The starting design was an antibody Fv set against a largely helical face of a SnoaL-like domain-containing protein from Alphaproteobacteria. Nothing was measured: every structure and outcome here was computed.

Target: MDQQAEHACHRLVIAAYSLMDQGRYEESAALFTEDAVWVRGGKPVNGRDAILASLRQRPSGDLSRHLITNVLVDIEGDEGRATACFVPLRGSRREDGTVVMPSITNLGDLSYRFRKEADGWRITHLQPTMIFKP

Starting design: VH: QVQLQQSGAELVKPGASVKLSCKASGYTFPDFFVQWVKQRPGQGLEWIGEINMDLGRTNYNQKFKGKATLTVDTSSSTAYMQLSSLTSEDSAVYYCANLGLDSAYWGQGTTLTVSS VL: DVVMTQTPLSLPVSLGDQASISCRSSQSLGMFVDLTYHHWYLQKPGQSPKLLIYKTSKRASGVPDRFSGSGSGTDFTLKISRVEAEDLGVYFCSQLRVGSVTFGGGTKLEIK

In silico complex, binder last:
Amino acid sequence: MDQQAEHACHRLVIAAYSLMDQGRYEESAALFTEDAVWVRGGKPVNGRDAILASLRQRPSGDLSRHLITNVLVDIEGDEGRATACFVPLRGSRREDGTVVMPSITNLGDLSYRFRKEADGWRITHLQPTMIFKP
Amino acid sequence: QVQLQQSGAELVKPGASVKLSCKASGYTFPDFFVQWVKQRPGQGLEWIGEINMDLGRTNYNQKFKGKATLTVDTSSSTAYMQLSSLTSEDSAVYYCANLGLDSAYWGQGTTLTVSS
Amino acid sequence: DVVMTQTPLSLPVSLGDQASISCRSSQSLGMFVDLTYHHWYLQKPGQSPKLLIYKTSKRASGVPDRFSGSGSGTDFTLKISRVEAEDLGVYFCSQLRVGSVTFGGGTKLEIK
């Protein structure tokens, strides 16, 4: 079992959403292969450039946190996959800079695929699936 | 074209505070950060910190926590850096910049002189 | 946490010479170690720094092909195949990590 590969892919699972929540869209998109797919809002976004463009369409001033847990990573050679559970939280900033604490109304699963490239591991496919909805 | 226009040179006395500005224009994306960099005469570049122009999120070099405070006025696309409790060690050129993964834009620099 | 060590501090050359500048980064284990990027900047006298090389080896827009970057891990190199007068100035390496930037101490490229 390749412990370095598992560690790298585990970090990708968390980093894709963490960088997005930090407003670091260029860095989040860079975690994906050139031909990767990120399914967002139920629609596939095809390619790293389109993923960046999609992230840049997020509303100004909105705060989000994606709580990622139950991460399992499997590596086979230069390919990998992961599953996780996530809770997305969003809200708009008040005048004092805080956000009204949202209810947990959505919870879902994440499915990742990875490929090892010359300069490191990258995400080839990211599929969220909402399991609990209001 | 992305441009960063910095405020003019400052001459201040020890113990005072100063607020430097950096007006950003020509960018079209919400993930625009302004970084601040110090360069003392004849010395290298020191990163001070950064602020997200949309979210106002900051990160600081630990060395500058308590010395520098970064803020943004999103409506005017202007970032600010306040330097407090000034000493002669704070005399430097201060740059604002946007340091991306495949591009970099630098302001022209603001010279701060702290003199009795 | 990251320290960038450049050598040499000063690099005197004749025009037309090949020049080589080394940069070594310290690396601590951490959450974002695999999210680091290495860049090179040139600062000419009286000017702001300008991006020269990004992501280790990629030339920024308008940078001549006599500039090349290479490296991996903690060791990085900038080479100039034939130094021209416009190349004189101070070269800085840098490391970008999530939420932070570190610069090397600089290398002054100057005429003998």
């Amino acid at each position: 079992m390749d412990q370095q590969a598992e560690h790298a892919c585990h970090r990708l699972v968390i980093a894709a959403y963490s960088l997005m929540d930090q407003g670091r869209y260029e860095e989040s998109a860079a975690l994906f292969t050139e031909d990767a797919v990120w399914v967002r809002g139920g629609k596939p976004v095809n390619g790293r450039d389109a993923i960046l463009a999609s992230l840049r369409q997020r509303p100004s001033g909105d705060l989000s946190r994606h709580l990622i847990t139950n991460v399992l990573v499997d590596i086979e050679g230069d390919e990998g996959r992961a599953t996780a559970c996530f809770v997305p939280l969003r809200g708009s900033r008040r005048e004092d800079g805080t956000v009204v604490m949202p209810s947990i109304t959505n919870l879902g699963d994440l499915s990742y695929r990875f490929r090892k490239e010359a300069d490191g591991w990258r995400i080839t496919h990211l599929q969220p699936t909402m399991i609990f909805k209001p | 074209q992305v441009q960063l226009q910095q405020s003019g040179a400052e001459l201040v006395k020890p113990g005072a505070s100063v607020k430097l500005s950096c007006k950003a224009s020509g960018y079209t994306f919400p993930d625009f950060f302004v970084q601040w960099v110090k360069q003392r005469p004849g010395q290298g570049l020191e990163w001070i910190g950064e602020i997200n122009m949309d979210l106002g999120r900051t990160n600081y070099n630990q060395k500058f926590k308590g010395k520098a405070t970064l803020t943004v006025d999103t409506s005017s696309s202007t970032a600010y850096m306040q330097l407090s409790s000034l000493t002669s060690e704070d005399s430097a050129v201060y740059y604002c910049a946007n340091l991306g993964l495949d591009s970099a834009y630098w302001g022209q620099g603001t010279t701060l002189t702290v003199s009795s | 946490d990251v320290v960038m060590t450049q050598t040499p501090l000063s690099l005197p050359v004749s025009l037309g010479d090949q020049a080589s500048i080394s940069c070594r980064s310290s690396q601590s284990l951490g959450m974002f170690v695999d999210l680091t990027y290495h860049h090179w900047y040139l600062q000419k006298p009286g000017q702001s720094p300008k991006l020269l090389i990004y992501k280790t080896s990629k030339r920024a827009s308008g940078v001549p092909d006599r500039f090349s970057g290479s490296g991996s891990g903690t060791d990085f190199t900038l080479k100039i195949s034939r130094v021209e007068a416009e190349d004189l100035g101070v070269y800085f390496c840098s490391q970008l990590r999530v939420g932070s930037v570190t610069f090397g101490g600089g290398t002054k490229l100057e005429i003998k």

H: and L: mark the binder's heavy and light chains; unprefixed residues are the target's. Numbering is sequential along each chain.

The heavy chain made most of the contacts. H:Phe29, H:Pro30 and H:Asp31 gathered around Arg56, with H:Asp31 forming a salt bridge. H:Phe33 lay against Gly23 and Arg24, and H:Glu50 paired with Arg24. H:Leu101 rested on Glu26 and Glu27, and L:Val98 on Leu19.

## Round 1: H:G100R

Relative to the starting design, H:G100R strengthened the predicted association. In CDR-H3, glycine had only grazed Glu26, whereas arginine lay along it and formed a salt bridge. That pairing probably outweighed any repulsion from nearby Arg56. The variant became the current lead.

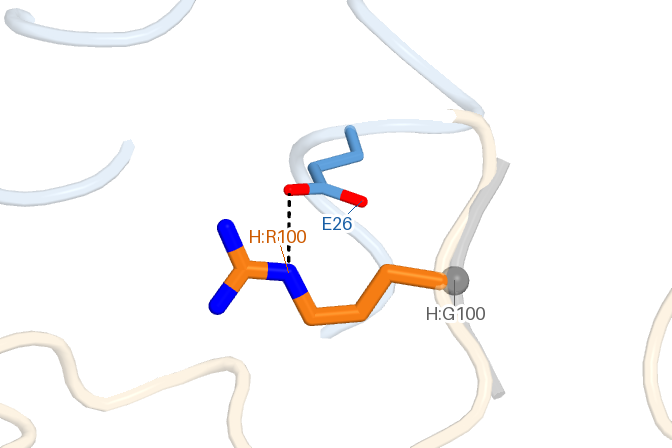
H:G100R beside Glu26, with the old side chain gray, the new one orange and target residues blue. These views use one predicted model apiece and draw its polar contacts as dashes; a bond that most other predictions lack is treated as absent in the text.

## Round 2: L:M31D

Compared with the current lead, L:M31D produced much looser modelled binding and was discarded. The CDR-L1 methionine had touched His7 and made a backbone hydrogen bond to Arg11. Aspartate found no lasting partner, and the binder sat differently. The contacts did not explain why an acid fared so poorly near an arginine.

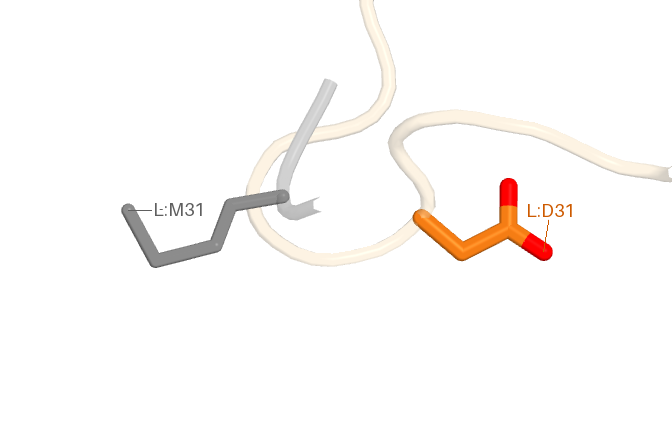
L:M31D, with the old binder laid onto the new pose and no target residue near enough to draw.

## Round 3: H:R57L

After H:R57L, predicted affinity roughly held. This CDR-H2 arginine had rested on Gln22, near the likewise positive Arg65. Leucine kept Gln22 and added Leu63, which H:Leu55 also reached, while H:Asn52 hydrogen-bonded to the Gly23 backbone. The extra contacts brought no evident benefit, and the lead was unchanged.

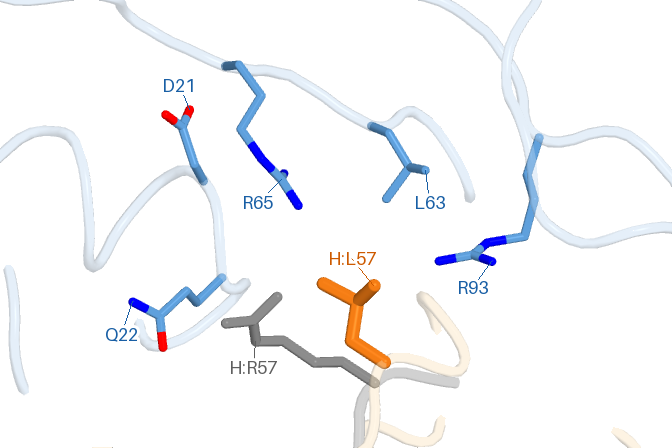
H:R57L with Gln22, Leu63 and Arg65.

## Round 4: H:L55P

Given H:L55P, computed binding stayed about level. In CDR-H2, a backbone hydrogen bond to Arg93 gave way to proline packing against that residue. H:Asp54 lost contacts with Ser60 and Gly61, and H:Leu101 with Glu26, suggesting that these were dispensable or compensated. Leucine was retained.

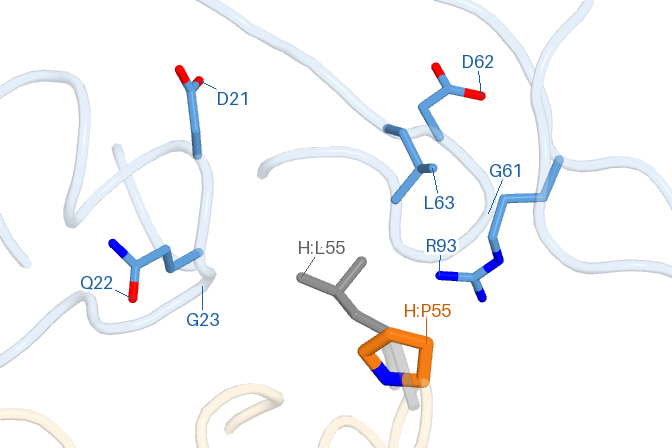
H:L55P with Gly61, Leu63 and Arg93.

## Round 5: H:D31P

The predicted verdict on H:D31P was strongly detrimental. The CDR-H1 aspartate had nestled against Tyr25 and paired with Arg56; with proline, the binder could not be placed reliably. Losing the salt bridge was a plausible cause, though proline may also have strained the loop. The lead stood.

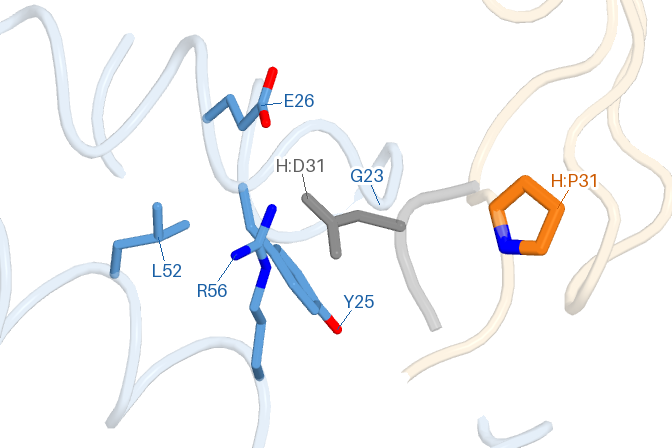
H:D31P laid onto the earlier pose, with Tyr25, Glu26 and Arg56.

## Round 6: L:V98N and L:G99Y

With L:V98N and L:G99Y, the interface was predicted to bind worse. In CDR-L3, valine had packed against Leu19, which asparagine merely brushed. Tyrosine, replacing a glycine that scarcely reached Arg24, leaned on Arg24 and hydrogen-bonded to Gln22. The lost hydrophobic contact may have outweighed those gains, but the two effects could not be separated. Neither mutation was kept.

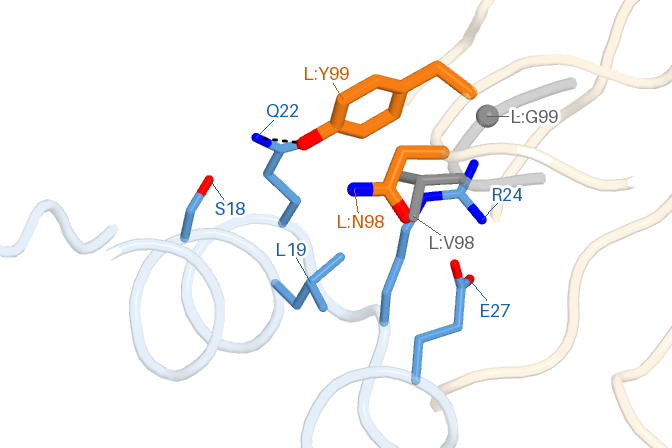
L:V98N and L:G99Y with Leu19, Gln22, Arg24 and Glu27.

## Round 7: H:N59R and L:R97Y

Relative to the current lead, H:N59R with L:R97Y weakened the modelled association. H:Asn59 had skimmed Arg24; arginine hydrogen-bonded to Gln22 but brought positive charge beside Arg24. L:Tyr97 bonded to Arg11 from a previously unengaged position, while L:Val98 lost its packing on Leu19. Repulsion or lost packing may have cost more than the new bonds returned. The pair was dropped.

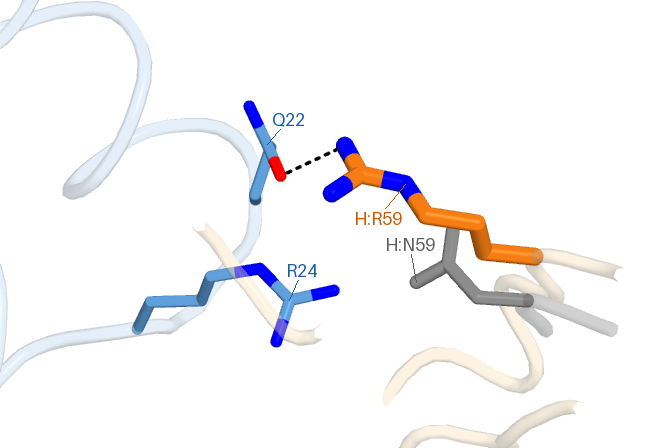
H:N59R with Gln22 and Arg24.

## Round 8: L:L29Q and L:M31Q

L:L29Q and L:M31Q produced tighter predicted binding than the current lead. L:Gln29, like the leucine before it, made no persistent contact, and L:Gln31 traded methionine's hold on His7 and Arg11 for a faint touch on Arg11.

The gains lay further along CDR-L1: L:Val33 settled on Arg11 and Leu31, and L:Leu35 on Glu27. Elsewhere, H:Pro30 left Tyr25. The pair seemed to act indirectly, by letting neighbouring hydrophobic residues seat better. Both mutations joined H:G100R in the new lead.

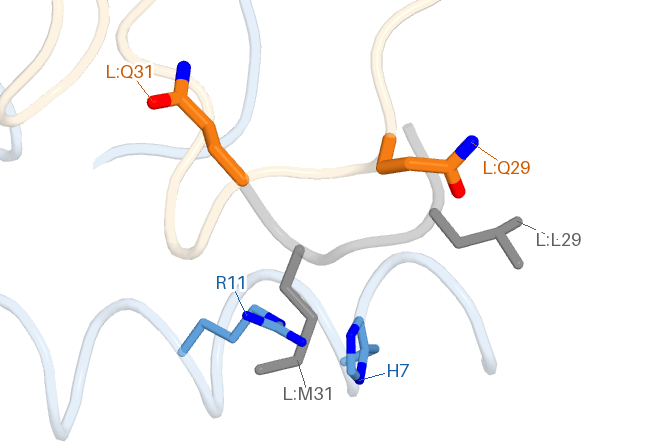
L:L29Q and L:M31Q with His7 and Arg11.

## Round 9: L:F32W and L:V98P

As a result of L:F32W and L:V98P, expected affinity decreased. Phenylalanine had covered Ala15 and made a backbone hydrogen bond to Arg11; tryptophan held neither, and the recent gains at L:Val33 and L:Leu35 vanished. Proline sat closer to Leu19 and Glu27 than valine had, and the heavy chain added contacts, but these apparently could not offset the disturbed CDR-L1. Both were rejected.

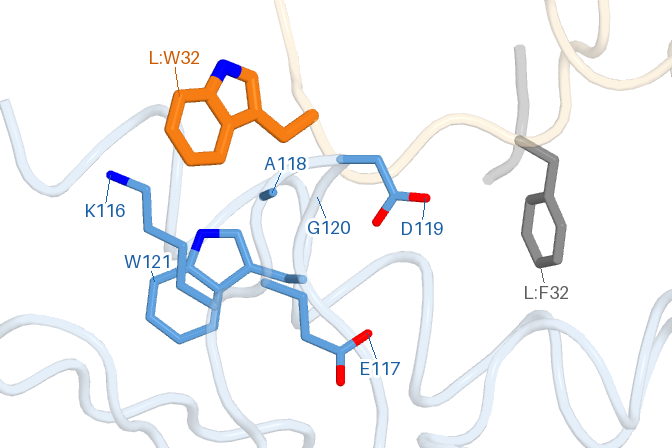
L:F32W, with the old binder laid onto the new pose, beside Lys116 through Trp121.

## Round 10: H:D31N

Given H:D31N, modelled binding dropped sharply. Asparagine touched Gly23 and hydrogen-bonded to Tyr25, but no longer engaged Arg56. H:Phe33, H:Asp54 and L:Phe32 also lost contacts. Because asparagine is nearly aspartate's shape but neutral, this pointed to the charge as the important feature. Aspartate stayed.

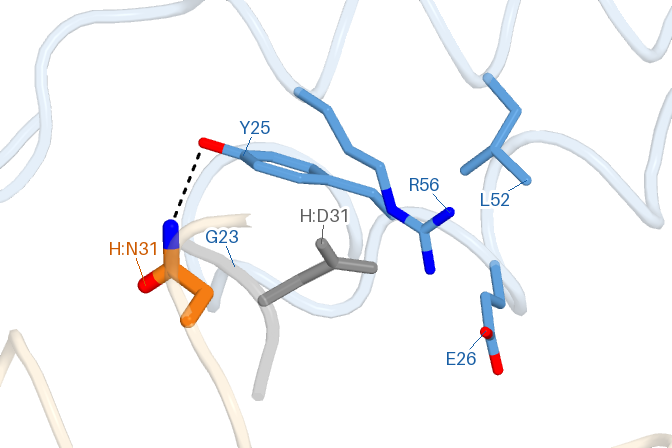
H:D31N with Gly23, Tyr25 and Arg56.

## Round 11: H:D31S and L:L35R

The computed verdict on H:D31S with L:L35R was severely detrimental, and no dependable pose emerged. Serine removed the charge that had paired with Arg56, while arginine replaced a leucine seated on Glu27, Ala30 and Leu31. Earlier rounds suggested that losing aspartate could suffice, leaving arginine's share unknown. Neither was carried forward.

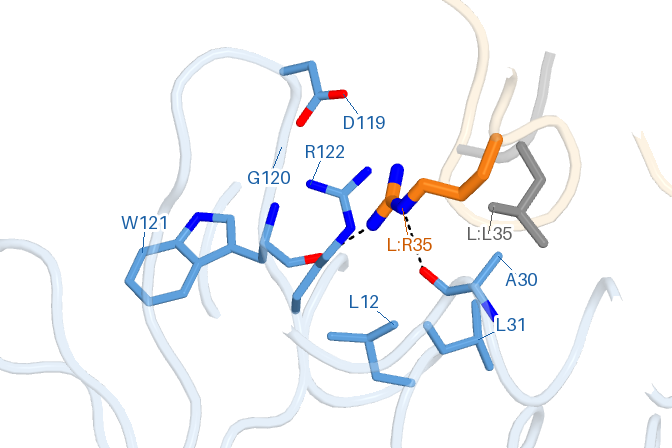
L:L35R with Ala30, Leu31, Asp119 and Arg122.

## Round 12: H:R57V and L:D34N

For H:R57V with L:D34N, the interface was expected to bind worse. Valine lost the Gln22 contact that arginine and leucine had both made, perhaps because it is shorter. L:Asp34 had hovered by Asp119 and Arg122; asparagine bonded to the Trp121 backbone. Meanwhile, L:Val33 came away from Arg11 and Leu31, and H:Phe33 from Gly23. Either mutation could have been responsible, and the lead remained.

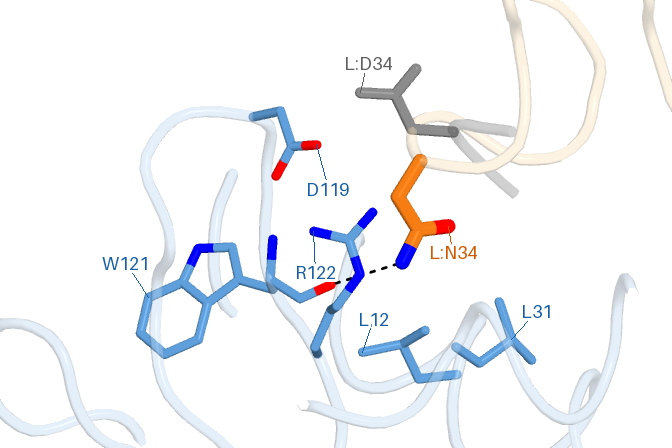
L:D34N with Asp119, Trp121 and Arg122.

## Round 13: H:D31I

Relative to the current lead, H:D31I greatly weakened the predicted association and was set aside. The binder's placement became uncertain. Isoleucine offered hydrophobic bulk where aspartate had met Tyr25 and Arg56, but this apparently could not replace the salt bridge.

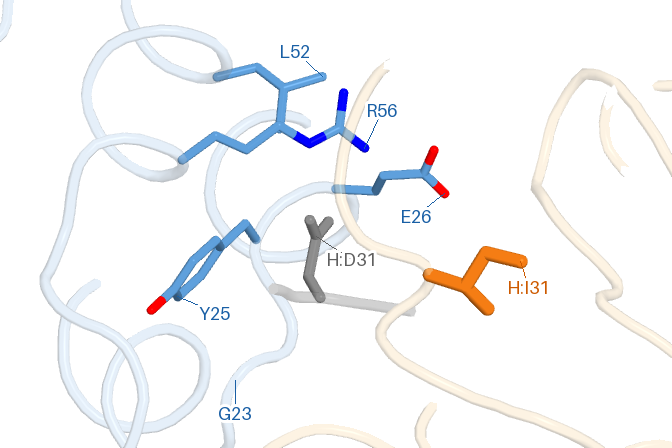
H:D31I laid onto the earlier pose, with Tyr25, Leu52 and Arg56.

## Round 14: H:F33L and L:L35D

H:F33L and L:L35D produced far looser computed binding than the current lead, with no trustworthy pose. The first removed an aromatic ring from Gly23 and Arg24. The second put an acid where leucine had met acidic Glu27 and nonpolar Ala30 and Leu31. Either could have done the damage, and neither was adopted.

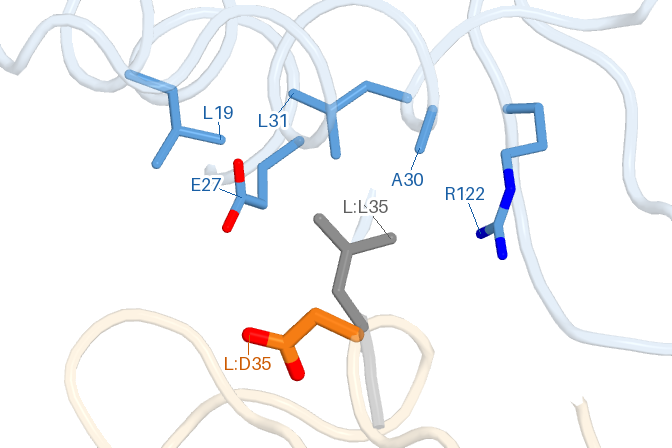
L:L35D laid onto the earlier pose, with Glu27, Ala30 and Leu31.

## What the predictions favored

The best design carried H:G100R, L:L29Q and L:M31Q. It was predicted to bind far better than the start, with a confidently modelled interface.

Final design: VH: QVQLQQSGAELVKPGASVKLSCKASGYTFPDFFVQWVKQRPGQGLEWIGEINMDLGRTNYNQKFKGKATLTVDTSSSTAYMQLSSLTSEDSAVYYCANLRLDSAYWGQGTTLTVSS VL: DVVMTQTPLSLPVSLGDQASISCRSSQSQGQFVDLTYHHWYLQKPGQSPKLLIYKTSKRASGVPDRFSGSGSGTDFTLKISRVEAEDLGVYFCSQLRVGSVTFGGGTKLEIK

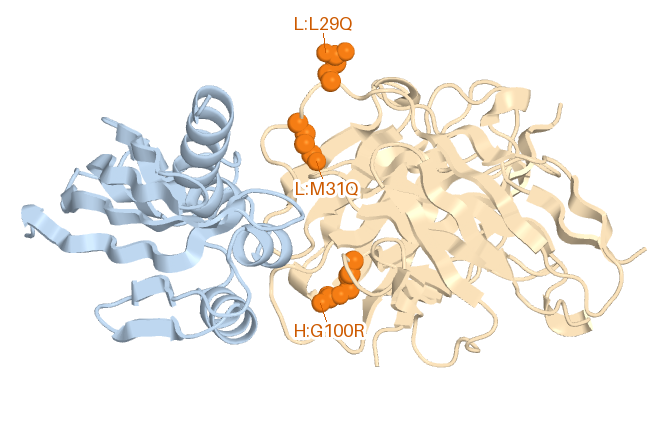
The final complex, with the target pale blue, the binder pale orange and the mutated side chains as orange spheres.

The predictions favored complementary charges: H:Asp31 against Arg56, H:Arg100 against Glu26, and H:Glu50, which was never varied, against Arg24. Around these they favored aromatic packing by H:Phe33 on Gly23 and Arg24 and by L:Phe32 on Ala15, with aliphatic L:Val33 and L:Leu35 over Leu31 and the glutamine pair earlier in CDR-L1. Support for that packing came from contacts and paired mutations, so it was less direct. H:Leu55 and H:Arg57 each tolerated a substitution without gain.

Above all, the predictions argued against replacing H:Asp31. They also disfavored aspartate at L:31 and, more tentatively, charge at L:35 or new hydrogen bonds gained at the expense of existing packing.